# A minibinder interface with gas vesicle protein G1

An arginine near the C-terminus of *Halobacterium salinarum* gas vesicle protein G1 marks one end of a helical, methionine-rich site, the target here for a 94-residue minibinder. All structures and outcomes described are computational predictions, with no laboratory measurement behind them.

Target sequence: MFIIDDLFVSPFFSLLDILQTMALDEMYDTKSIRDDIKENQLLYEVGERSDEEYQQRKQALESQLEMAEQVQEQMRDRMEVKK

Starting binder: SHELVRILEELRDRLEALLRRAENRSDSELRDISRELRRIIREIVRVADNEFAKEFLRKLERVADKYPEDGEVLIDAIYPNIGVANFLIKKAAQ

Folding the sequences together gives this model.
Amino acid sequence: MFIIDDLFVSPFFSLLDILQTMALDEMYDTKSIRDDIKENQLLYEVGERSDEEYQQRKQALESQLEMAEQVQEQMRDRMEVKK
Amino acid sequence: SHELVRILEELRDRLEALLRRAENRSDSELRDISRELRRIIREIVRVADNEFAKEFLRKLERVADKYPEDGEVLIDAIYPNIGVANFLIKKAAQ
Repeated sequence: MFIIDDLFVSPFFSLLDILQTMALDEMYDTKSIRDDIKENQLLYEVGERSDEEYQQRKQALESQLEMAEQVQEQMRDRMEVKK
Repeated sequence: SHELVRILEELRDRLEALLRRAENRSDSELRDISRELRRIIREIVRVADNEFAKEFLRKLERVADKYPEDGEVLIDAIYPNIGVANFLIKKAAQ
């Protein structure tokens, strides 16, 4: 049996649960961003992307990765405080 | 730019002050903390020149709005917000 009221008032929801609720977990996932970078390179090498599209996507993805890494650093600090 | 860096550093300082306030809050302060967080987020979004960062910050604003009386959720939202601010400051300083 679950007790919804206990779950609703818990002060210790993990940061991961909050991110899932916000649908932000994909934006934090540096592995997925790195996979997208690899895919962009592959599509360029096989002729599926123009020079301009390749460079625009590369720049955007590298910027995304940089932000995600900075955010993960801050979240690691939070997780250490909660312990 | 020099001015953008200053604006972002001030907003980050406000986030850090808000974090300390949230860590030492009484329950009666929680809605005020949520409101101030959402205000700071909107100010960062107004000056940010990165659409990915803006989308992320708008989602953090929605979390603060959805859980305005949950101190741990508000603290959890401030940390990644500081991360985005630091990223934006770094990019603006280039």

That arginine, target Arg78, initially forms salt bridges with Glu72 and Asp76 of binder helix 4, while Phe52 and Phe56 of helix 3 cover target Met27 and Met67. Each variant is built from and compared with the best design so far, called the template.

## The contact faces of helices 3 and 4

The Leu11Ile + Asn50Asp + Val63Ile variant shows improved predicted binding and becomes the template. Binder Ile63 meets target Ile18 and Met22 as valine does, Asp50 preserves a hydrogen bond to target Ser63, and position 11 makes no lasting contact. These similar contacts leave the gain unexplained.

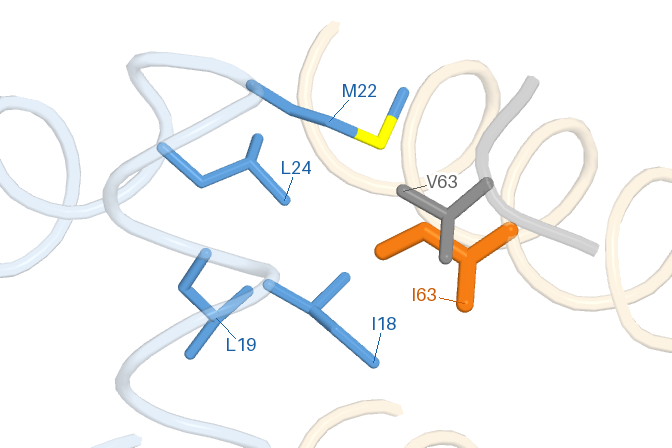
Val63Ile beside target Ile18, Leu19, Met22 and Leu24, with the old side chain gray, the new one orange and target residues blue. Here and below, any dashes link polar atoms that lie close in one sampled model; the description keeps to bonds found in a majority of the models.

For Lys59Trp + Asp76Trp + Tyr79Met + Ile82Thr, the computed outcome is strongly negative, and the template stands. The binder cannot be placed reliably. Losing Asp76's salt bridges to target Arg78 and Lys82, and the Tyr79 ring against target Gln74, Asp77 and Arg78, may unseat helix 4.

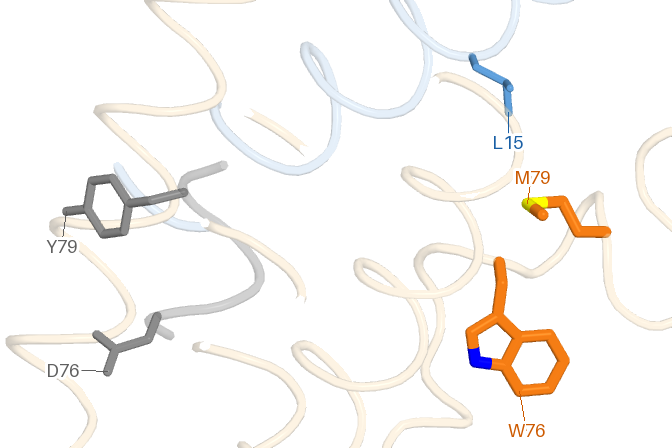
Tyr79Met and Asp76Trp with target Leu15, the old binder superimposed on the new pose.

Against the template, Ile75Leu + Tyr79Gly + Phe87Met is predicted to bind far more weakly and is discarded. No dependable arrangement emerges. In the template, Ile75 and Tyr79 adjoin target Arg78, and Phe87 covers target Met67 and its neighbours. Both rings disappear, and glycine may also destabilize helix 4.

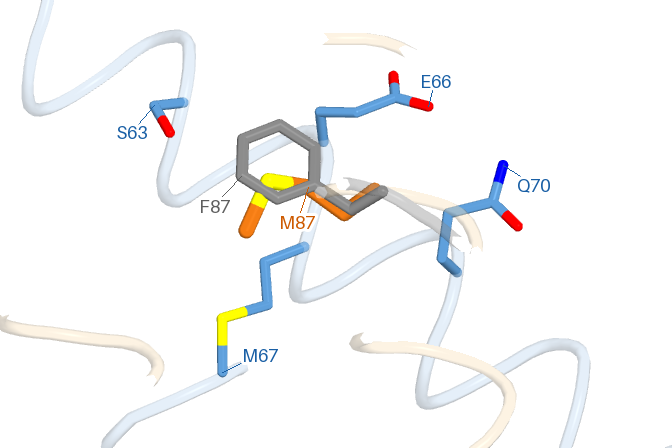
Phe87Met with target Ser63, Glu66, Met67 and Gln70.

## The methionine surface and binder position 52

The Phe52Tyr + Val73Ile + Pro80Met variant shows slightly improved predicted binding and is carried forward. Binder Tyr52 retains target Gln64 and Met67 but leaves Met27, while position 73 trades target Ile18 for Gln20. Whereas Pro80 meets target Leu15, Met80 reaches target Leu24, Tyr28, Val71 and Met75. A flexible, helix-compatible side chain plausibly suits this nonpolar patch, although its contribution is not isolated.

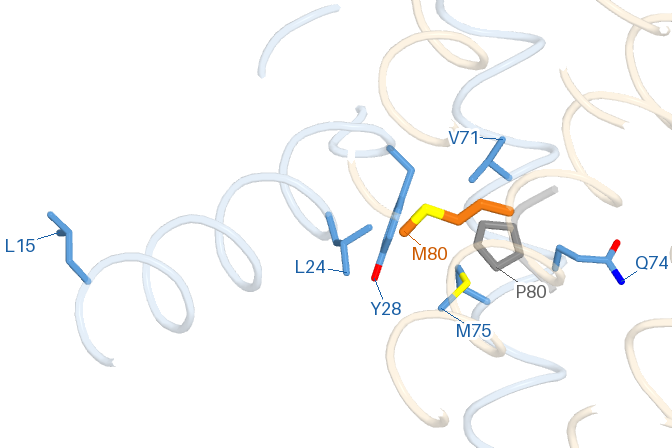
Pro80Met with target Leu15, Leu24, Tyr28, Val71 and Met75.

For Leu4Glu + Glu9Lys + Phe56Tyr, the computed outcome is essentially flat, leaving the template unchanged. Binder positions 4 and 9 make no stable contact. Tyr56 stays against target Met27, Met67 and Val71 and adds a hydrogen bond to the Met27 backbone. Losses elsewhere, including binder Ile63's contact with target Leu24, may offset this.

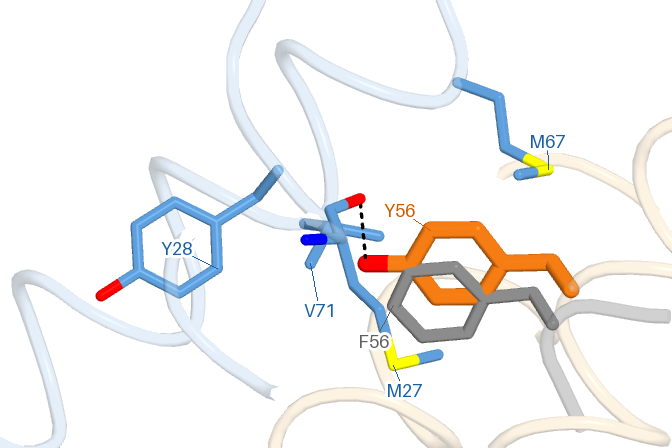
Phe56Tyr with target Met27, Tyr28, Met67 and Val71.

Relative to the template, Tyr52Val + Glu72Gln + Lys90Arg is expected to be the weaker binder and is dropped. Val52 still meets target Gln64 and Met67, and Arg90 gains a salt bridge to target Glu66. Neutral Gln72, however, only grazes target Arg78, losing a salt bridge and a backbone hydrogen bond. That loss or valine's smaller surface could be responsible.

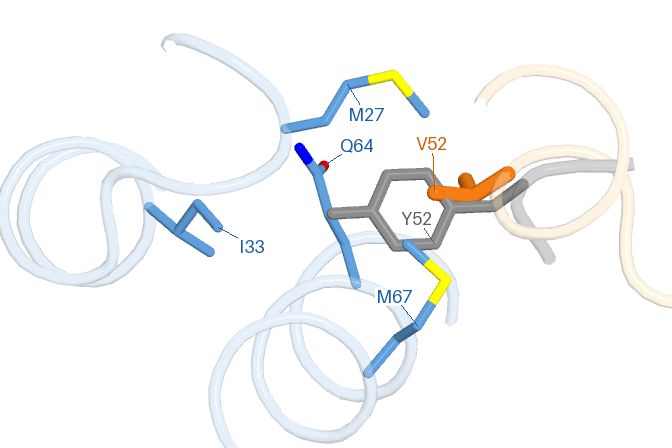
Tyr52Val with target Met27, Ile33, Gln64 and Met67.

The Glu29Asp + Arg38Lys + Tyr52Ser + Gly83Ala variant shows greatly reduced predicted binding and is not kept. The two helix 2 replacements lie outside the interface. Ser52 leaves target Gln64 and Met67 to hydrogen-bond with Ser63, Ala83 meets target Val71 and Gln74, and the binder shifts. Both the missing ring and the added methyl group could disturb the fit.

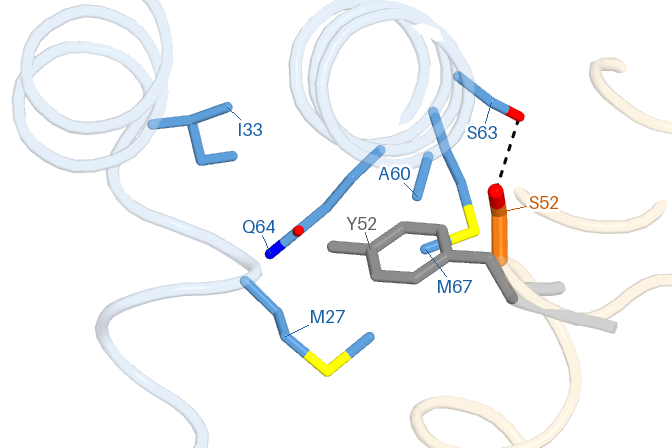
Tyr52Ser with target Met27, Ser63, Gln64 and Met67.

For Val45Ile + Tyr52Thr + Asp76Ser, the computed effect on binding is sharply negative, so the template remains. Binder position 45 has no steady partner. Thr52 keeps target Gln64 but loses Met67, while Ser76 loses target Met75 and offers Arg78 a hydrogen bond instead of a salt bridge. Both ends of the interface probably loosen.

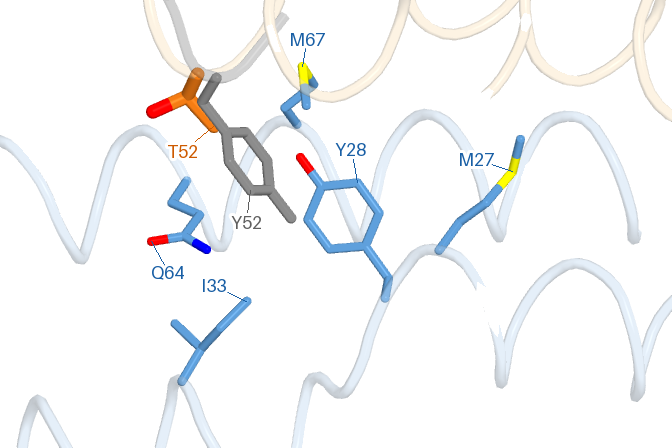
Tyr52Thr with target Met27, Tyr28, Gln64 and Met67.

Compared with the template, Tyr52Ser + Phe87Lys + Lys90Asn is predicted to be much weaker and is set aside. Its placement is uncertain. It removes two rings from target Met67, along with the lysine that hydrogen-bonds to target Gln70. Serine and charged lysine are presumably poor cover for a methionine.

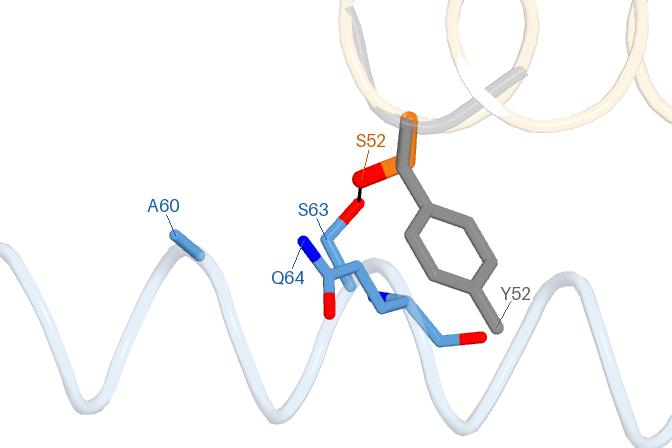
Tyr52Ser with target Ala60, Ser63 and Gln64, the old binder overlaid on the new pose.

The Tyr52Leu + Gly83Leu + Asn86Gln variant shows severely reduced modelled binding and is rejected. No reliable complex is available to explain why. In the template, Tyr52 meets target Met67, Asn86 hydrogen-bonds to target Gln74, and Gly83 skims target Gln70, Val71 and Gln74, where leucine may not fit.

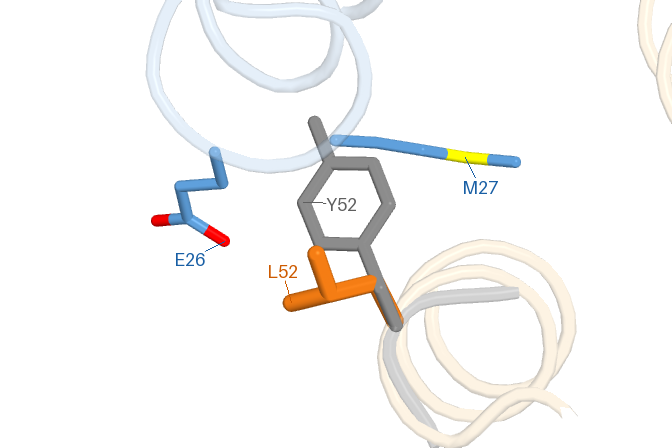
Tyr52Leu with target Glu26 and Met27, the old binder superimposed on the new pose.

## Around target Met27 and Val71

For Lys66Met + Ile82Phe + Val84Tyr, the computed outcome is negative, and the template is retained. Binder position 66 stays out of steady contact, and Phe82 keeps target Gln74. Tyr84 extends beyond target Met67 to Met27 and Val71, but binder Phe56 loses Val71, and Lys59 and Leu60 lose Met27. The larger residue seems to compete with its neighbours.

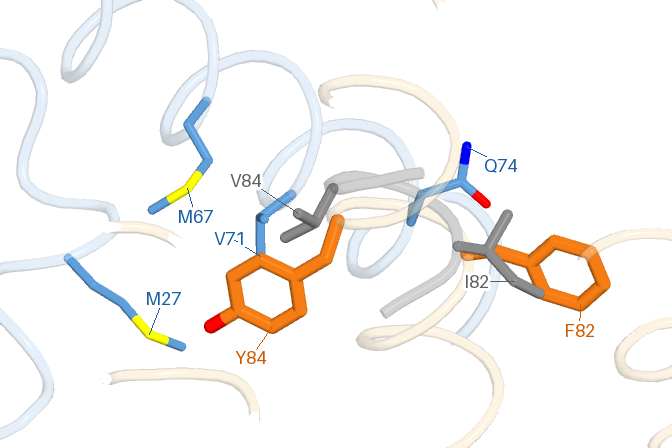
Val84Tyr and Ile82Phe with target Met27, Met67, Val71 and Gln74.

Against the template, Ile11Leu + Tyr52Phe + Ile63Val + Asn81Ser is expected to bind more weakly and is not adopted. Binder positions 11 and 81 lack lasting contacts. Phe52 adds target Glu26, and position 63 moves from target Leu24 to Ile18 and Met22. The binder shifts, drawing Phe56, Lys59 and Leu60 off target Met27, which may explain the decline.

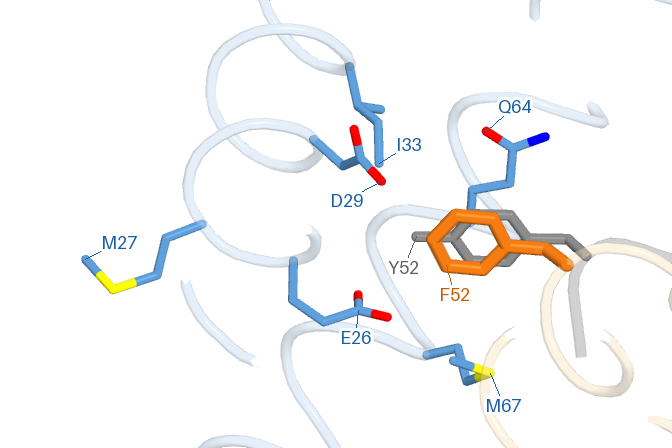
Tyr52Phe with target Glu26, Met27, Gln64 and Met67.

The Ser26Lys + Phe56Tyr + Pro68Arg + Ala77Val variant shows improved predicted binding and becomes the template. Tyr56 again hydrogen-bonds to the backbone of target Met27, which binder Met80 also reaches. Because Phe56Tyr earlier accompanies a flat result, context appears to matter. The other replacements make no steady contact but might adjust the binder's loops and helix 4.

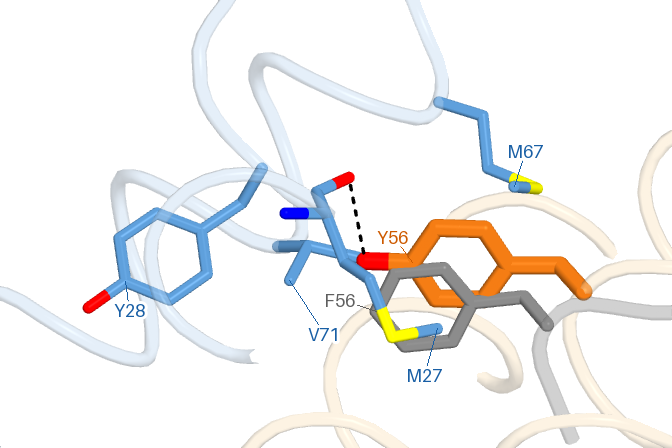
Phe56Tyr among target Met27, Tyr28, Met67 and Val71.

## Helix 4 and its preceding loop

For Tyr67Lys + Glu72Trp + Gly83Thr + Asn86Thr, the computed outcome is strongly negative, and nothing is carried forward. In a shifted complex, Lys67 trades target Gln20 for a salt bridge with Asp17, and Thr83 rests against target Gln70 and Val71. Trp72 leaves target Arg78 for Val9, and Thr86 loses target Gln70 and Gln74. Lost polar anchors and added bulk plausibly displace helix 4.

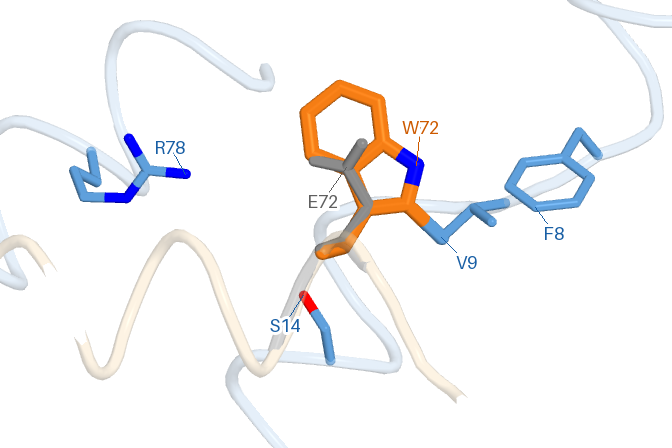
Glu72Trp with target Phe8, Val9, Ser14 and Arg78, the old binder overlaid on the new pose.

Relative to the template, Tyr56Phe + Tyr67Phe + Tyr79Asp + Met80Phe is predicted to be far weaker and is discarded. Phe56 cannot hydrogen-bond to target Met27, Phe67 moves to target Leu7, Phe8 and Ile18, and Phe80 exchanges target Leu24 and Met27 for Leu19. As the binder shifts, Asp79 forms a salt bridge with target Arg78 while Glu72 loses its own, suggesting that new pairings do not compensate for the rearrangement.

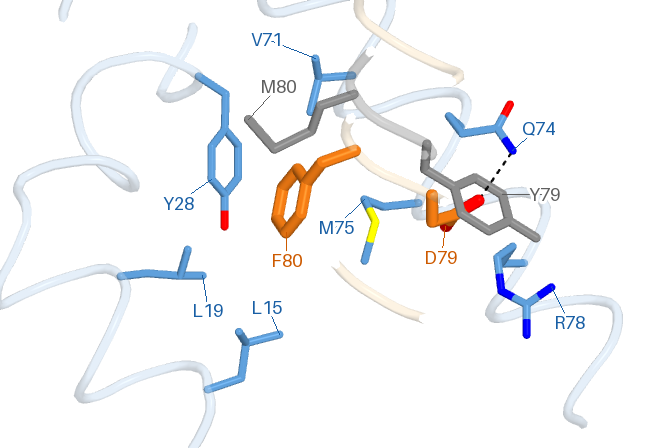
Met80Phe and Tyr79Asp with target Leu19, Tyr28, Val71, Gln74, Met75 and Arg78.

## The interface as a whole

The best design combines Leu11Ile + Ser26Lys + Asn50Asp + Phe52Tyr + Phe56Tyr + Val63Ile + Pro68Arg + Val73Ile + Ala77Val + Pro80Met. Its interface is confidently modelled, and its predicted binding is far better than that of the starting binder.

Final binder: SHELVRILEEIRDRLEALLRRAENRKDSELRDISRELRRIIREIVRVADDEYAKEYLRKLERIADKYREDGEILIDVIYMNIGVANFLIKKAAQ

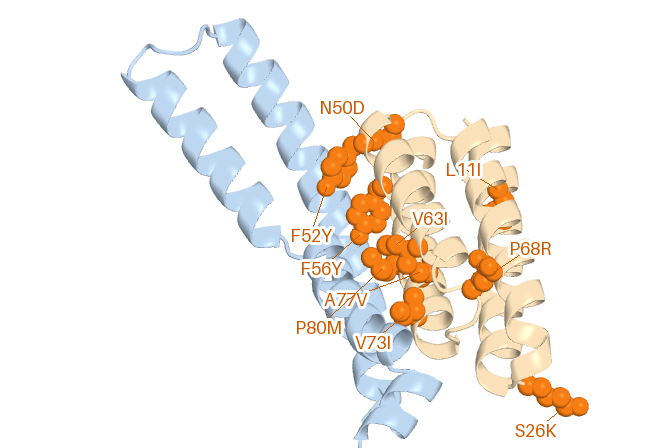
The final complex, with the target pale blue, the binder pale orange and side chains that differ from the start as orange spheres.

Since replacements always occur together, preferences at single positions remain inferences. The predictions favor nonpolar cover for target Met27, Met67, Val71 and Met75: aromatic rings at binder positions 52, 56 and 87, flexible methionine at 80 and compact valine at 84. Tyrosine at 56 can also bond to the target backbone. Around target Arg78, they favor acidic residues at binder positions 72 and 76 beside the Tyr79 ring, with binder Asn86 bonding to target Gln74 farther along.

The predictions disfavor variants that remove the ring at binder position 52, 79 or 87, neutralize either acid, or enlarge Gly83 or Val84. Added contacts appear to offer little when they pull helix 3 from target Met27 or binder Glu72 from target Arg78.